Client: Which surface of the target, a bacterial lipoyl-binding domain-containing protein, does this minibinder cover?

The target sequence is MAVDDNDELYQVMLKSTLYEVKVEDERTRRLAGLVGGSSPIVGEILIKAPMPGVIVSIPVQERQKVTKEDIVVVLESMKMQNEFKSPKDGIISSIRVAPGDKVDQHAIMVTIS

The starting binder is SHIVVPPHGPNPDPLLEQMLRQTAERALRRGGPRAVPAALREFVRWARENGVDDAEAIVRRNQ

Predicted starting complex, target first:
């Protein structure tokens, strides 16, 4: 009951990298700071399907400028839509899928340079 | 309420970070903060079933 420092903090390890997951009140959201335009990601990024599914939509076009967090492809898997967002500012260099396509795990859907 | 997933570690994978965030956000939206831990455990189980190495969920860290 007595809270020593903060609310529940969840940690998820994936591929030897630790991700901290914290639920925050909207009134305290500004403390995160790390979510923004300051991304250490450079070079070409491949948006790969993390699970098998069906392409629902691709709300971008090849050669379109995108910013971090812009949705680039929507995949339906396990009866849920998964919106994949650009992890960086960049330009859509290729789109390798179309709405209605079935994709397997790891299939490259969109690339961003 | 909203989800914050600060990256920690030498080489964070932004796609995995996005999937993790969306999983937690979806759980928060559907069942509030109390639903988040179960969703994270389910995500980790899915990751293990799909061959993601070193997948593990830890519920607490407040100490």

Consultant: It covers the target's strands from Leu9 to Glu24 and a neighboring patch around Pro50, Met51 and Met78 to Lys85. The binder's strands pair with the target's, while its helices rest on largely nonpolar side chains. All structures and effects on binding here are a model's predictions, plausible but unmeasured.

Client: The starting binder is our first incumbent, the design to beat. What does Arg21Gln + Gln63Ser do?

Consultant: It ranks worse. Arg21, in the binder's first helix, only grazes target Glu69, and terminal Gln63 has no stable contact. The variant cannot be placed reliably on the target, which such sparse contacts do not explain.

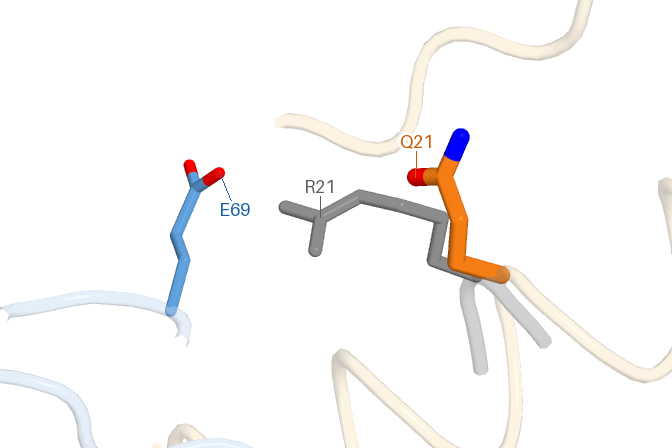
Arg21Gln near target Glu69, with the old side chain gray, the new one orange and target residues blue. Here and below, any dashes link polar atoms that lie close in one sampled model; the discussion ignores those that don't recur across predictions.

Client: How about Pro6Ile + Val44Ala?

Consultant: That outperforms the incumbent by a wide margin in silico, and both replacements stay. In the binder's first strand, Pro6 rests against target Glu20, whereas Ile6 forms a backbone hydrogen bond with it and packs against target Lys22. Proline lacks an amide hydrogen, so replacing it plausibly improves strand pairing. Ala44, in the second helix, loses most of valine's contact with target Val12. The credit cannot yet be divided.

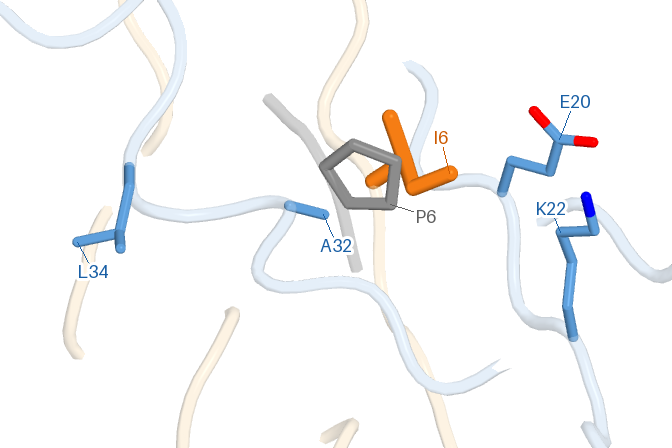
Pro6Ile with target Glu20 and Lys22.

Client: And Gly9Ile?

Consultant: It ranks far worse, with no dependable pose. Gly9, at the end of the binder's first strand, has no stable target contact to lose. Perhaps the backbone needs a shape there that a branched residue resists.

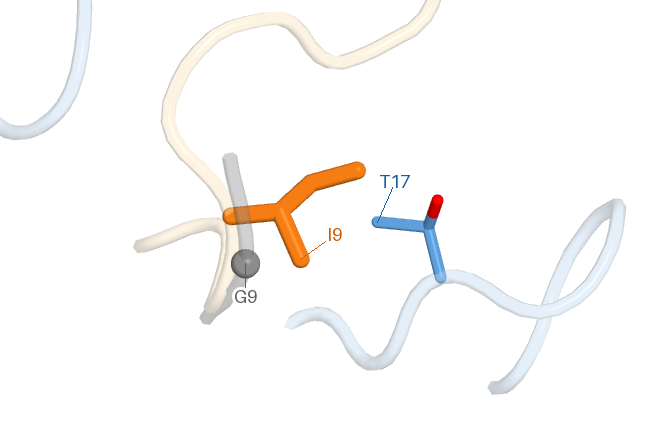
Gly9Ile near target Thr17.

Client: What happens with Leu16Phe in the first helix?

Consultant: The variant underperforms in silico. The ring keeps leucine's contacts with target Leu14, Lys15 and Pro50 and adds Tyr19. However, binder Asp13 loses its salt bridge to target Lys15, and binder Leu20 leaves target Val21. The extra bulk may displace its neighbors.

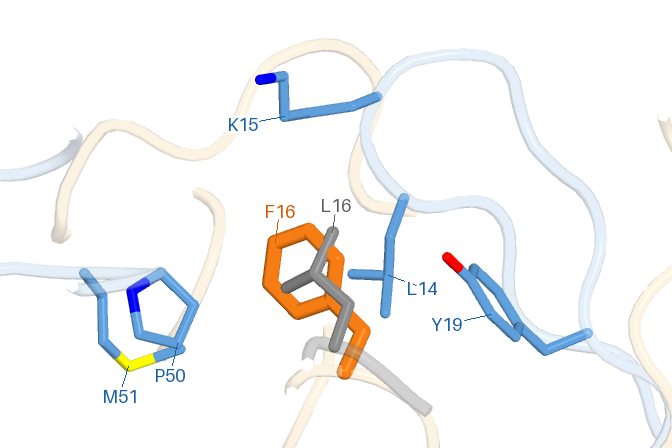
Leu16Phe among target Leu14, Lys15, Tyr19 and Pro50.

Client: What about Trp46Tyr in the second helix?

Consultant: It ranks better and becomes the incumbent. Both rings lie against target Met51 and Met78, whose flexible, sulfur-containing side chains suit aromatic partners. Binder Ser1 also gains a backbone hydrogen bond to target Glu26. The smaller ring may fit more comfortably, though the contacts give no clear reason.

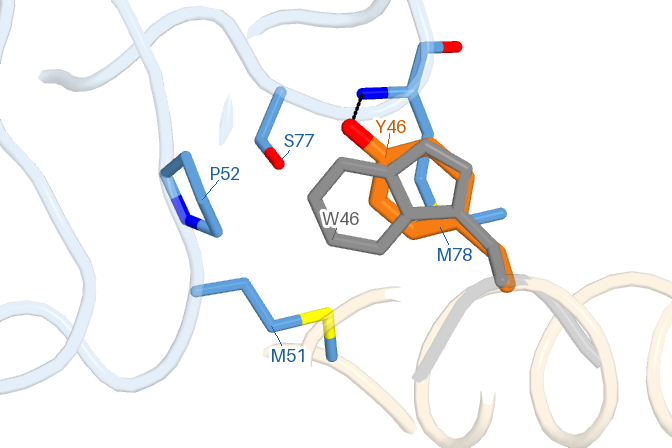
Trp46Tyr beside target Met51 and Met78.

Client: How does Pro14Glu + Ala44Val fare?

Consultant: It underperforms the incumbent in silico. Glu14, in the first helix, reaches target Pro87 where proline had no stable contact. Val44 restores packing on target Val12, but binder Val52 loses target Lys15. Valine's poorer fit to helices could contribute, although either replacement may be responsible.

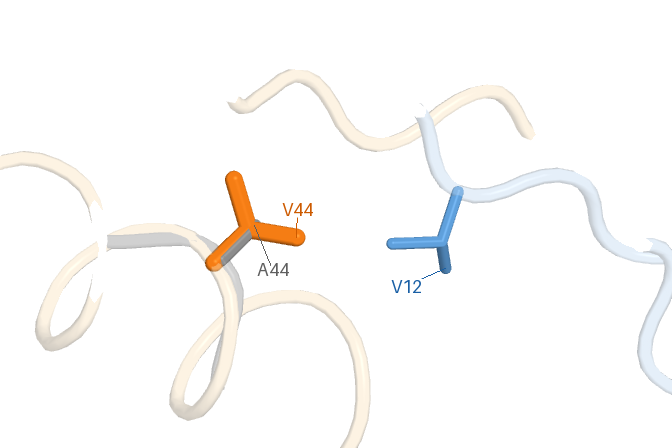
Ala44Val beside target Val12.

Client: And Phe43Leu, also in the second helix?

Consultant: The ranking is far worse. Leucine still touches target Leu14, Met51 and Met78, but binder Met19 loses its packing on target Pro50 and Phe84. I infer that the phenyl ring fills this hydrophobic space in a way that supports the first helix too.

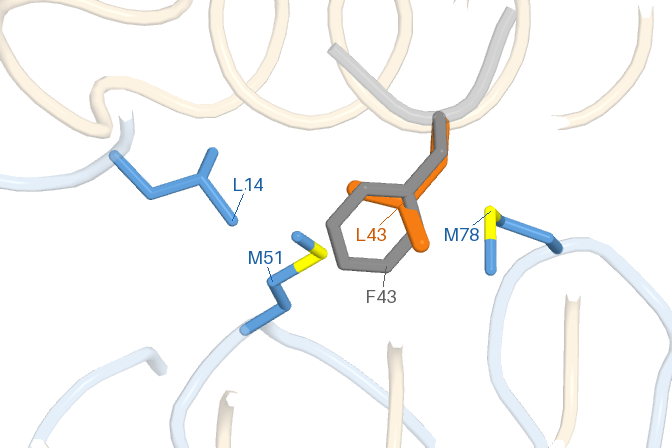
Phe43Leu with target Leu14, Met51 and Met78.

Client: What comes of Ile6His + Pro12Tyr + Glu56Arg + Val59Asn?

Consultant: Together they outperform the incumbent in silico and are carried forward. His6 keeps the backbone bond to target Glu20 but gives up packing on Lys22. In the binder's loop, Tyr12 still touches target Tyr19 and adds a backbone hydrogen bond to target Thr17, while neighboring Asn11 engages target Lys15. Arg56, in the second strand, keeps its backbone pairing with target Met13 and now packs against it. Asn59 loses valine's contact with target Tyr10. A better-seated loop may help, but no replacement is isolated.

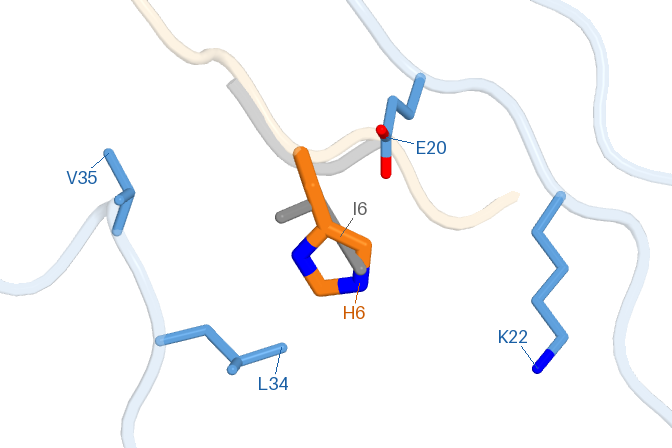
Ile6His with target Glu20 and Lys22.

Client: What does Leu40Ser do in the second helix?

Consultant: It ranks far worse. Leucine sits against target Tyr10, Val12 and Val21, whereas serine merely brushes the two valines. A small polar side chain probably leaves this hydrophobic patch poorly covered.

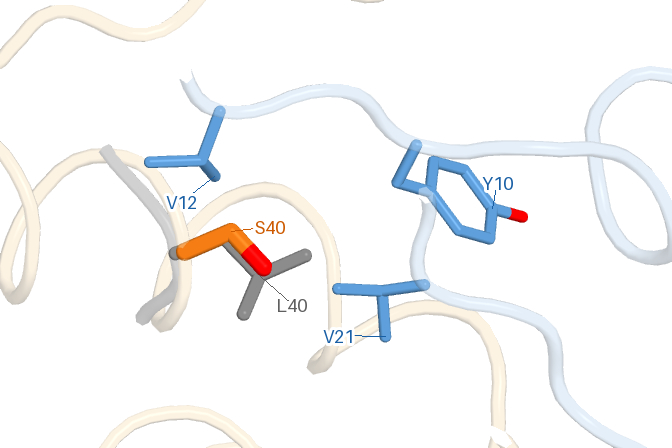
Leu40Ser facing target Tyr10, Val12 and Val21.

Client: And Arg34Tyr + Ala47Ile + Gly51Ala + Arg61Tyr?

Consultant: This set underperforms heavily in silico. Binder positions 34 and 61 have no stable target contact before or after. Ile47, in the second helix, adds target Leu14 to alanine's contact with Met51, while Ala51 loses glycine's backbone hydrogen bond to target Gln105. Binder Asp13 and Leu16 both lose their contacts with target Lys15. Crowding where the helix meets the loop is one possible cause.

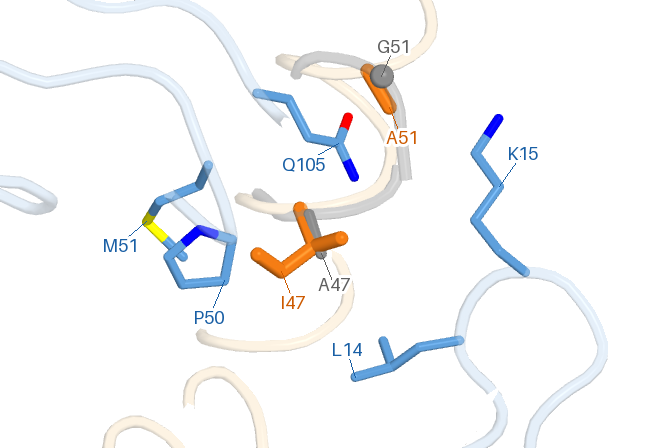
Ala47Ile and Gly51Ala near target Leu14, Met51 and Gln105.

Client: How about Ser1Arg + Leu40Tyr?

Consultant: That pair ranks worse. Tyr40 covers the same target residues as leucine: Tyr10, Val12 and Val21. Arg1 loses serine's backbone bond to target Glu26, and binder His2 and Val4 each lose a contact with target Glu24. Either a loosened strand tip or an oversized ring could account for it.

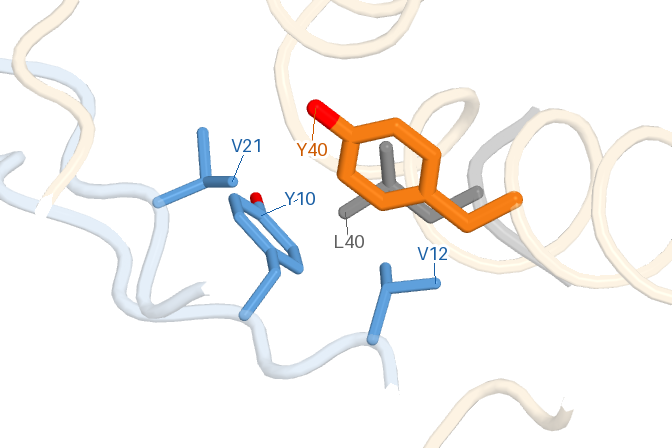
Leu40Tyr against target Tyr10, Val12 and Val21.

Client: What is the result of Gly9Trp + Asp53Glu?

Consultant: It ranks far below the incumbent. Glu53 preserves the loop's backbone bond with target Lys15. Gly9 skims target Ser16 and Thr17, but tryptophan finds no lasting partner, and binder Asn11 and Tyr12 lose their bonds to target Lys15 and Thr17, respectively. As with Gly9Ile, this suggests the turn needs glycine, though Glu53 may contribute.

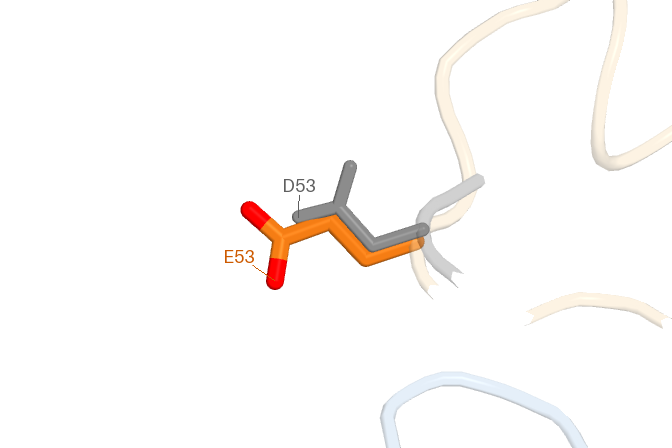
Asp53Glu, with no target residue close enough to be drawn.

Client: And Arg26Gln + Val52Leu?

Consultant: In silico, it underperforms. Gln26, in the first helix, still touches target Met80 but lacks arginine's hydrogen bond to the backbone of target Gln81, perhaps because it is shorter. Leu52, in the loop after the second helix, keeps target Leu14 and Lys15 but loses Met51. Binder Gly51 also loses its bond to target Gln105.

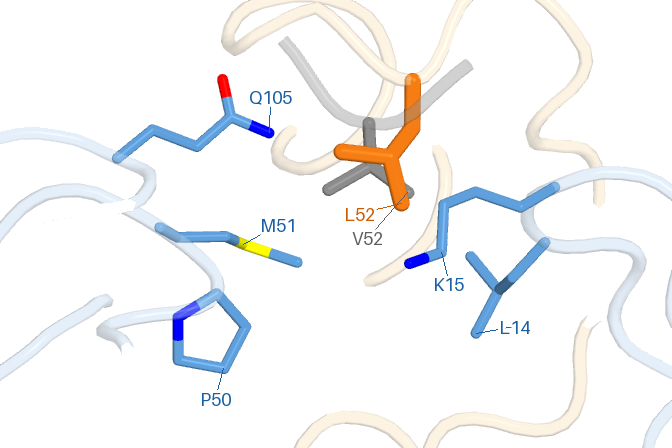
Val52Leu near target Leu14, Lys15, Met51 and Gln105.

Client: What about Val4Tyr + Arg26Gln?

Consultant: This also ranks worse. Tyr4 retains the first strand's pairing with target Lys22 and packing on Glu24, and reaches target Arg30, but binder His2 loses contacts with target Glu24 and Arg29. Gln26 again misses the backbone of target Gln81. That shared loss points toward arginine mattering, although glutamine is never tried alone.

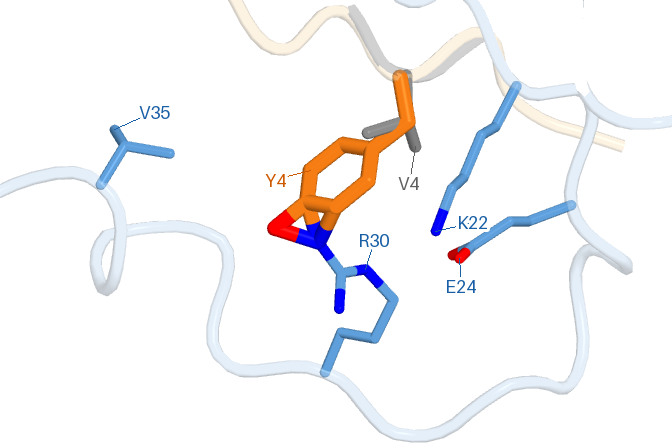
Val4Tyr with target Lys22, Glu24 and Arg30.

Client: How does Asp54Ala + Ile58Gln compare?

Consultant: It ranks far worse. Binder Asp54 hydrogen-bonds to target Ser16 and touches Met13, while Ile58 pairs with the backbone of target Gln11 and packs on Gln11 and Met13. Neither new residue keeps a stable contact. Losing a polar anchor and a strand-favoring side chain together probably unfastens the binder's second strand.

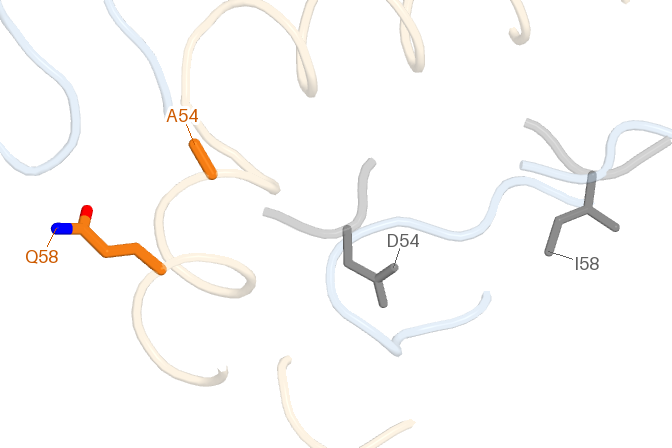
Ile58Gln and Asp54Ala, with the old binder laid onto the new pose and no target residue close enough to be drawn.

Client: And Leu15Lys + Phe43Tyr?

Consultant: That underperforms badly in silico. Leu15 packs on target Ile47, Lys48 and Phe84. Lysine trades Lys48 for Pro50 and bonds to the backbone of target Lys85. Tyr43 adds target Val12 to phenylalanine's contacts. Despite these gains, placing a charge and a hydroxyl in hydrophobic surroundings may be costly, and the binder's bonds to target Ser16, Met78 and Gln105 disappear.

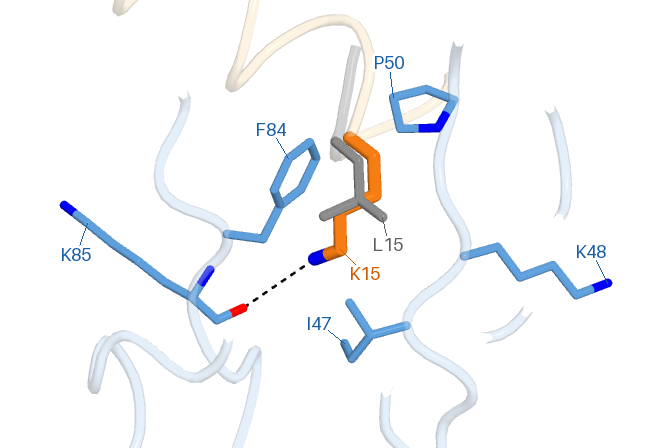
Leu15Lys among target Ile47, Lys48, Pro50, Phe84 and Lys85.

Client: What does Gln22Met + Arg26Leu + Pro37Val + Ala57Leu give?

Consultant: It gives a far worse ranking. Met22 touches target Asn82 but loses glutamine's bond to the backbone of target Glu83, and Leu26 loses target Met80 and Gln81. Val37 keeps proline's contact with target Tyr10, while Leu57, like alanine, only grazes the target's strand. Nonpolar side chains cannot hydrogen-bond to exposed backbone, a likely part of the cost.

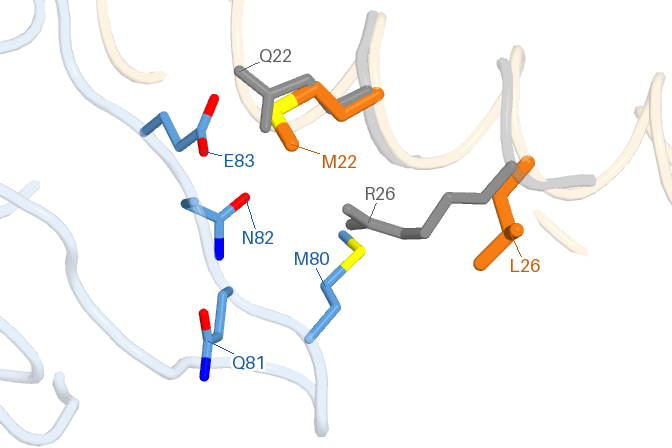
Gln22Met and Arg26Leu along target Met80, Gln81, Asn82 and Glu83.

Client: Which design is best overall?

Consultant: The one carrying Pro6His + Pro12Tyr + Val44Ala + Trp46Tyr + Glu56Arg + Val59Asn. It ranks far better than the start, and its interface is predicted with confidence.

Its sequence is SHIVVHPHGPNYDPLLEQMLRQTAERALRRGGPRAVPAALREFARYARENGVDDARAINRRNQ

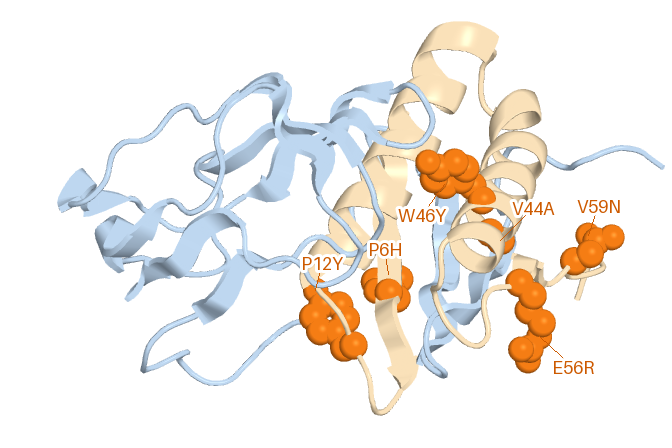
The final complex, with the target pale blue, the binder pale orange and side chains that differ from the start as orange spheres.

Client: So what does this target want from a binder?

Consultant: The predictions favor backbone pairing on both flanks: binder positions 2, 4, 6 and 8 along target Glu24 to Leu18, and 56 and 58 along target Met13 and Gln11. Position 6 appears to prefer a residue with an amide hydrogen.

Between the strands, they favor closely fitted hydrophobic side chains: binder Leu40 on target Tyr10, Val12 and Val21, Leu16 on target Leu14 and Pro50, and the rings of Phe43 and Tyr46 on target Met51 and Met78. Evidence from combined replacements, which is less certain, also supports keeping binder Leu15 and Ile58 nonpolar, and Gln22, Arg26 and Asp54 as hydrogen-bonding partners.

The predictions argue against bulk at binder positions 9 and 16, shrinking 40 or 43, and adding contacts at the expense of neighboring ones.